# Fitting a nanobody to bacterial S23 ribosomal protein

How do you grip a surface that is both charged and greasy? This largely helical site on bacterial S23 ribosomal protein mixes arginines and glutamates with isoleucines and phenylalanines, so a binder must cover nonpolar patches without stranding charges away from water.

The target: MSNFRNLLIWQKAMALVTRIYTATGSFPKEEMFGLTSQIRRCGVSIPSNIAEGYGRSANAEMIRFLNIATGSLFELQTQLEIAYNVSYISEEIFNNLIQDTRELEIMLVSFTNKIKQRN

The starting nanobody, our first working design: EVQLLESGGGLVQPGGSLRLSCAASGRPVTTYYMAWFRQAPGKERELVSEISRAGSTDYADSVKGRFTISRDNSKNTLYLQMNSLKPEDTAVYYCNAVYPGLSGNSEYWGQGTLVTVSS

The two are predicted to dock like this:
């Protein structure tokens, strides 16, 4: 299959999506087309854009999609904090998810900077 | 359907300035990761500048300090202010928008506007 499946950032992003779906599964039904949908969209966007960027031959296009993945990660962090503030997730779940997102953020930024240095 | 219409290209002398516009239809420009690409004759399309949904900007090294990407939400329009133009800036400039949805990215391109920098 394609090389992006071997990327640690992609593997970590995929694992995060699974945890996001589990954590949002107990959200109020009213949020199905609100916060639940928004959090899941941002979660899915991260590994999707890592894969799309890796499939592009030009470094500039690769960087483009890695930046979109990072932006989605920042949106996710914000939405997770909102979910915590309105008591949709426990402090323990929130802290674990936020730590996962911060680790992924560091790895994404580092990977993107390495691609920029190839220019 | 989303349409992107570029304008503002033309012939300009070295050292001159132009402002490109990209009028978007459909969703607000703030829902997209917007970008400017350019393609000179016989060369690959390259990323010139991008602006995230949150407004964070990035630039190719070759244009940094001379070009400024911005958007006007009331006009649903993306801009590229190009100052201190050089002959190597000659290219067709394309507007690009990416909307990261649950089913994957929706990517849109304009038809381009020609910028010619010559003495």

Numbering is sequential along each chain and follows no antibody scheme. All structures and outcomes here come from computation, not from an assay.

## 1. p.Ala35Ile/p.Asp58Tyr/p.Gly101Ser

How would you rate these swaps for binding? Very harmful, the prediction says. Binder Ala35 starts against target Arg64, and binder Asp58 pairs with target Lys116. Crowding or a lost salt bridge could be responsible, but the mutant cannot be placed reliably.

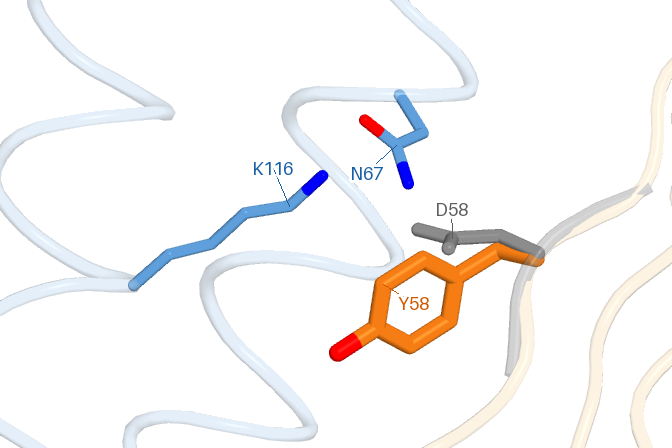
p.Asp58Tyr on the earlier pose near target Asn67 and Lys116, with the old side chain gray, the new orange and the target blue. Throughout, dashed lines are the polar contacts of just the one model drawn; the discussion ignores those that don't recur across predictions.

## 2. p.Pro100Gln

Is this swap favourable or unfavourable for binding? Neither; it is predicted neutral and is not kept. Binder Gln100 trades a backbone hydrogen bond with target Arg41 for bonds to Ser45 and Ser72, while binder Tyr33 loses target Gly71 and Ser72. Gains and losses may cancel.

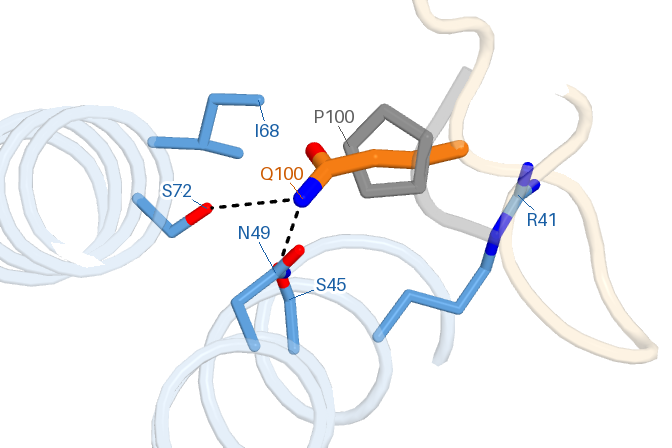
p.Pro100Gln near target Arg41, Ser45 and Ser72.

## 3. p.Ser56Tyr

True or false: this mutant binds less well than the working design? True, as modelled. Neither side chain touches the target steadily, so contacts leave the loss unexplained.

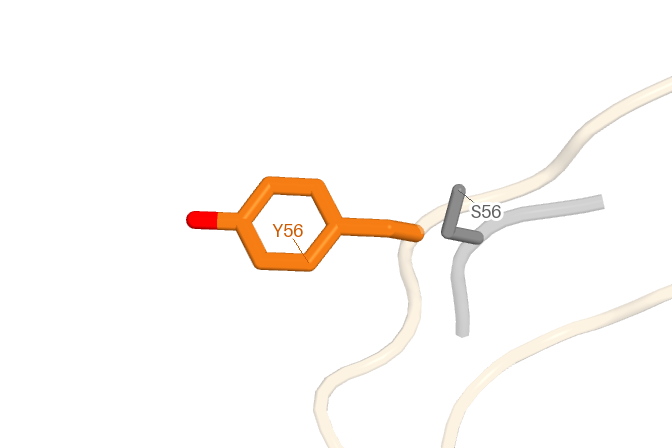
p.Ser56Tyr, with no target residue close enough to draw.

## 4. p.Tyr33Ile

Would ordering this mutant give you a better binder? No, a worse one is expected. Binder Tyr33 lies against target Ile68 and Gly71 and hydrogen-bonds to Arg64, Ser72 and Glu75. Isoleucine probably lacks the reach and polarity to replace it, though the mutant's placement is uncertain.

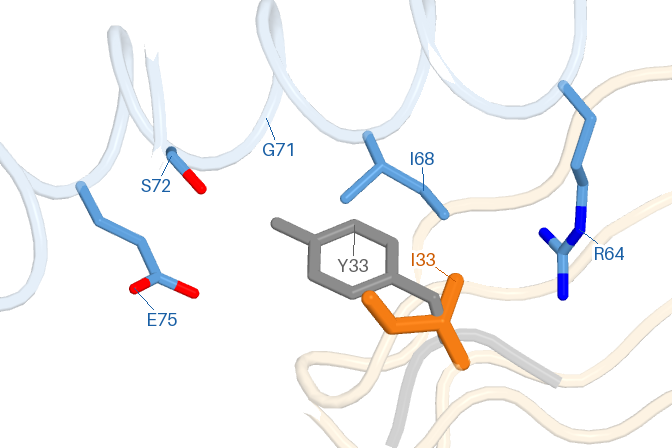
p.Tyr33Ile near target Ile68, Gly71, Ser72 and Glu75.

## 5. p.Tyr33Thr/p.Arg53Lys/p.Val98Leu

Could these swaps cost some grip? Yes, the predicted grip loosens greatly. Besides removing the tyrosine, they alter binder Arg53, paired with target Glu75, and binder Val98, resting on target Phe65 and Ile68. No dependable pose emerges, and no single swap can be blamed.

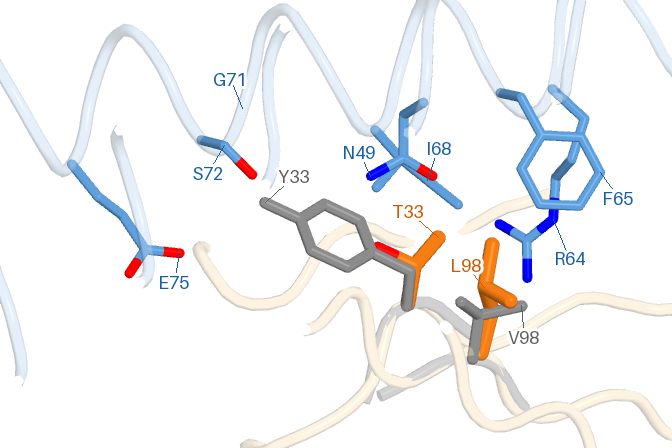
p.Tyr33Thr/p.Val98Leu on the earlier pose near target Phe65, Ile68 and Glu75.

## 6. p.Val29Ile/p.Tyr33Asp/p.Glu50Asp

How does this trio rate for binding? Beneficial, by prediction, and it becomes the working design. Binder Asp33 keeps only the backbone bond to target Arg64 and the packing on Ile68. Binder Asp50 preserves the links to target Arg64 and Asn67, while binder position 29 still has no steady contact.

Elsewhere, binder Leu47, Arg53 and Ser56 gain target Ile63, Ser72 and Phe74, respectively. Shorter side chains may let the surfaces settle closer, but the credit belongs to the set.

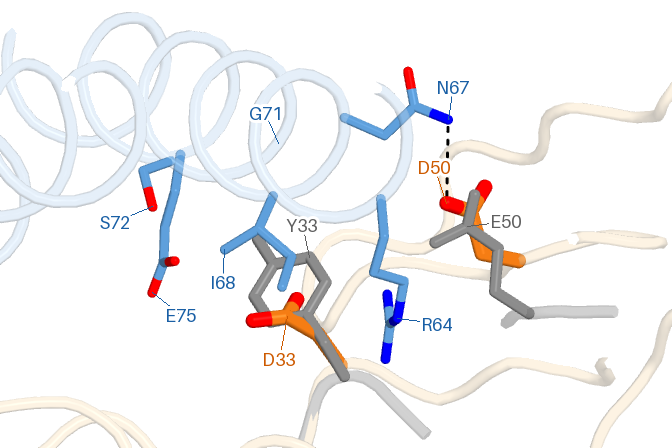
p.Tyr33Asp/p.Glu50Asp near target Arg64, Asn67 and Ile68.

## 7. p.Ser56Tyr

Is this swap favourable or unfavourable in the present working design? Strongly favourable, as computed, and it is carried forward. Binder Ser56 touches only target Phe74, whereas Tyr56 spreads across Asn67, Thr70, Gly71 and Phe74. Glycine leaves room on a helix for a ring, and the preceding swaps apparently bring that patch within reach.

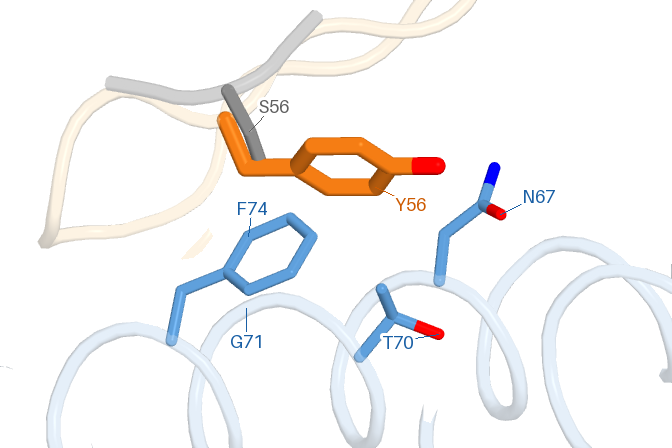
p.Ser56Tyr near target Asn67, Thr70, Gly71 and Phe74.

## 8. p.Asn96Lys

True or false: this swap weakens binding? True, and the predicted loss is large. Binder Asn96 hydrogen-bonds to target Arg64. Lysine's side chain cannot accept such a bond and probably repels the arginine, although no trustworthy pose shows this.

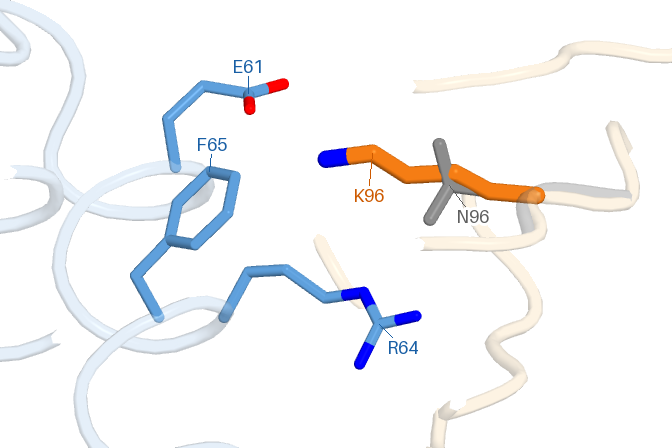
p.Asn96Lys on the earlier pose near target Glu61, Arg64 and Phe65.

## 9. p.Met34Asp/p.Ala35Gln/p.Asp58Thr

Would ordering this mutant get you a better binder? No, a far worse one is predicted. Binder Gln35 gains a hydrogen bond to target Arg64, but the pose shifts, and binder positions 50 and 58 lose their salt bridges to target Arg64 and Lys116. Binder Met34 normally faces the nanobody's core, so a charge there may also disturb folding.

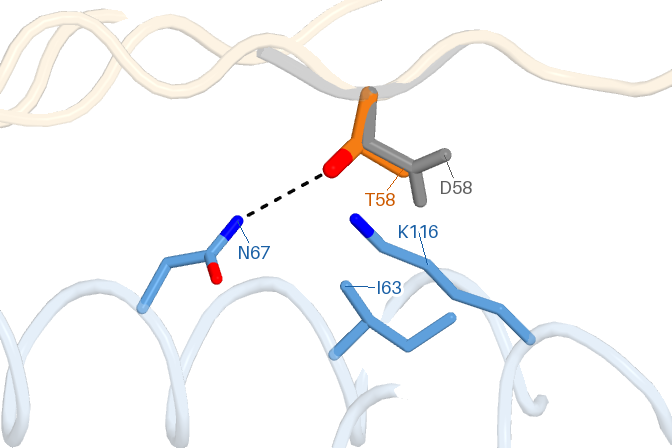
p.Asp58Thr near target Ile63, Asn67 and Lys116, with the old binder laid onto the new pose.

## 10. p.Asn105Lys

Could this swap cost some grip? Yes, the modelled grip loosens. Binder Asn105 hydrogen-bonds to target Asn49 and Glu52, which lysine merely grazes. A well-placed amide seems worth more here than an opposite charge near the glutamate.

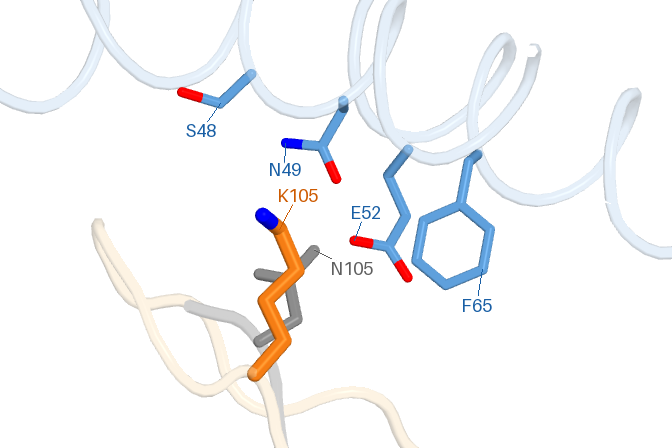
p.Asn105Lys near target Ser48, Asn49, Glu52 and Phe65.

## 11. p.Pro100Gln

How would you rate this swap for binding now? Beneficial, the prediction says, and it joins the working design. Binder Pro100 no longer has a steady contact to give up, and Gln100 hydrogen-bonds to target Ser45 and Asn49. Binder Arg53 also regains its salt bridge to target Glu75. Unlike in mutant 2, the new bonds appear to cost nothing.

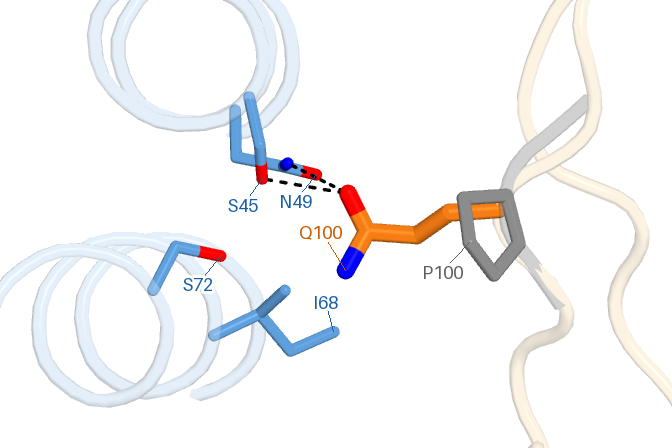
p.Pro100Gln near target Ser45, Asn49, Ile68 and Ser72.

## 12. p.Thr31Ser

Is this swap favourable or unfavourable? Neither; computed binding is about the same, so the working design stands. Neither residue engages the target steadily, and new packing of binder Gln100 against target Ile68 brings no evident benefit.

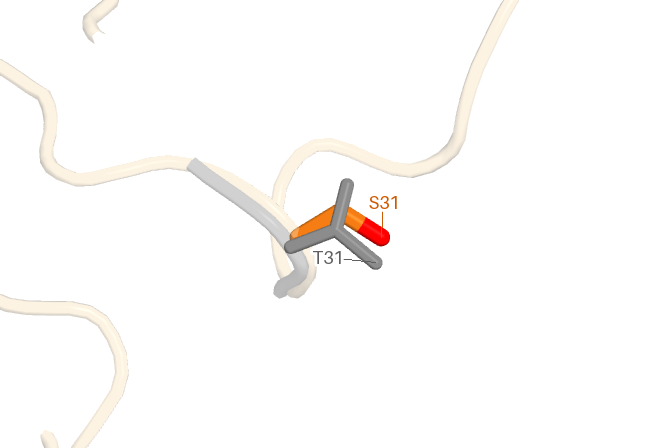
p.Thr31Ser, with no target residue near enough to draw.

## 13. p.Asp33Trp

True or false: this mutant binds less well than the working design? True, by prediction. Binder Trp33 keeps the aspartate's contacts and adds target Gly71, but binder Tyr56 loses target Asn67, Thr70 and Gly71. The two aromatic side chains probably compete for one patch.

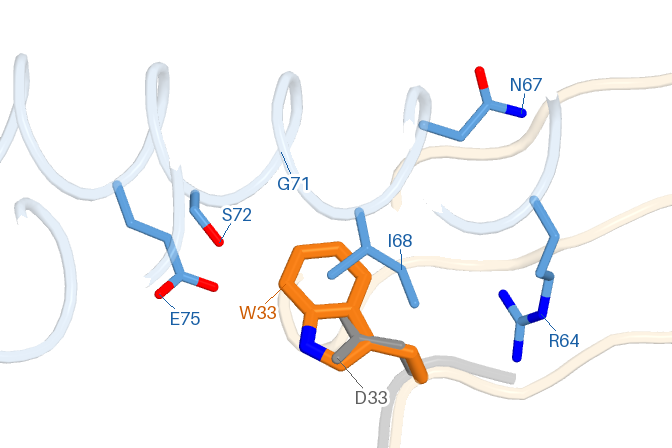
p.Asp33Trp near target Arg64, Asn67, Ile68 and Gly71.

## 14. p.Pro28Ala/p.Thr31Ser/p.Leu102Glu

Would ordering this mutant give you a better binder? No, an equivalent one is expected, and it is set aside. None of these binder positions holds the target steadily before or after, which may explain their tolerance.

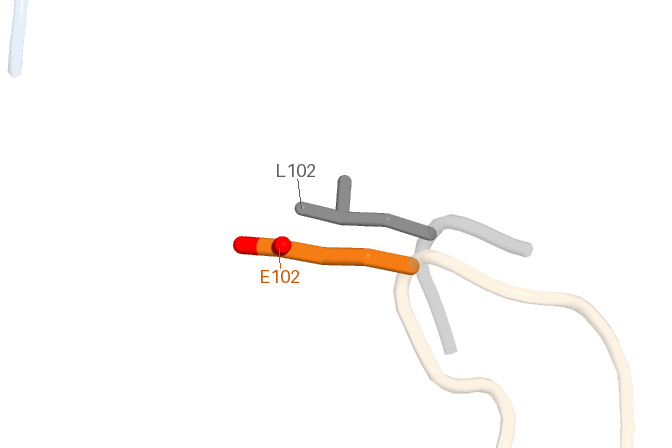
p.Leu102Glu, with no target residue within drawing distance.

## 15. p.Asp33Lys

Could this swap cost some grip? Yes, the predicted grip loosens sharply. Binder Asp33 contacts target Arg64 and Ile68, whereas the mutant finds no convincing pose. A long, positive side chain plausibly sits badly near that arginine.

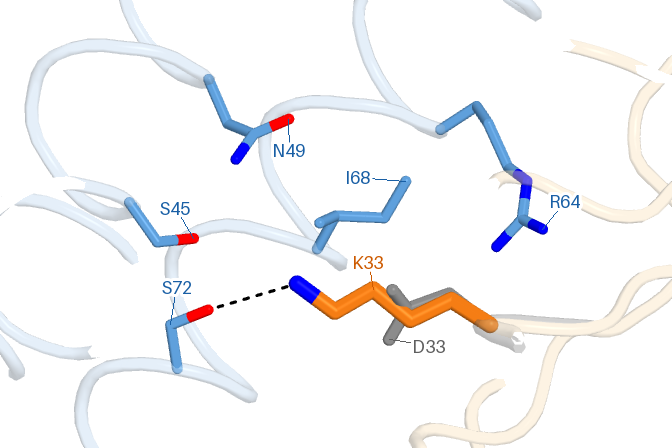
p.Asp33Lys near target Asn49, Arg64 and Ile68.

## 16. p.Ser52Lys/p.Arg53Tyr/p.Tyr59Leu

How do these swaps rate for binding? Very harmful, as computed. Binder Lys52 reaches target Asn67, perhaps displacing binder Tyr56, which loses target Asn67, Thr70 and Gly71. Binder Tyr53 replaces the salt bridge to target Glu75 with a hydrogen bond and packing, and binder position 59 loses its backbone bond to target Lys116. Any of these changes may contribute.

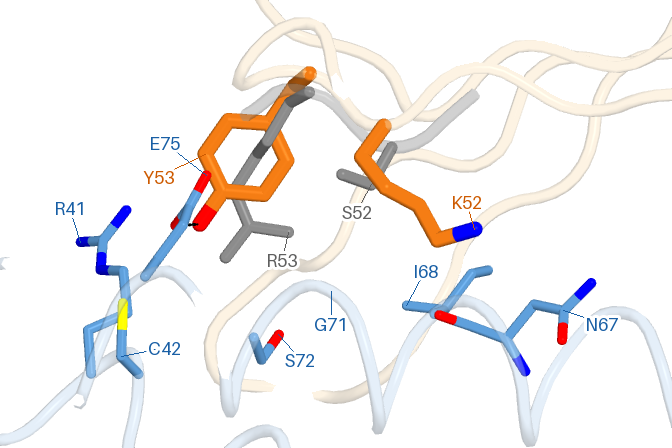
p.Ser52Lys/p.Arg53Tyr near target Arg41, Asn67, Gly71 and Glu75.

## What does this target want?

The best design is mutant 11, which carries p.Val29Ile/p.Tyr33Asp/p.Glu50Asp/p.Ser56Tyr/p.Pro100Gln and is predicted to bind far better than the start.

Its sequence: EVQLLESGGGLVQPGGSLRLSCAASGRPITTYDMAWFRQAPGKERELVSDISRAGYTDYADSVKGRFTISRDNSKNTLYLQMNSLKPEDTAVYYCNAVYQGLSGNSEYWGQGTLVTVSS

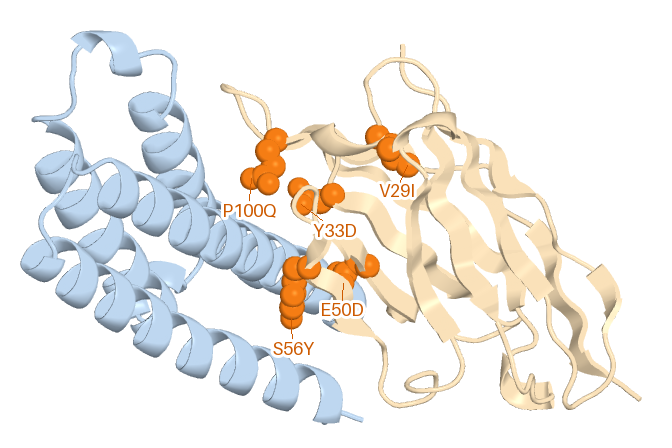
The final complex, with the target pale blue, the binder pale orange and the changed side chains as orange spheres.

The predictions favour surrounding target Arg64 with an acid at binder position 50, an amide at 96, and compact Asp33 and Ala35. Farther out, they favour opposite charges: binder Arg53, Asp58 and Glu107 pair with target Glu75, Lys116 and Arg56, respectively.

Binder amides at 100 and 105 suit the polar stretch of target Ser45, Asn49 and Glu52. Nonpolar binder Val98 covers target Phe65 and Ile68, while a tyrosine at binder position 56 suits the patch around target Gly71 and Phe74, provided its neighbours let it reach.

The predictions disfavour lysine at binder positions 33, 96 and 105, along with bulk that dislodges binder Tyr56. They also reward retrying a swap once its surroundings change, since binder Tyr56 and Gln100 help only in their later settings.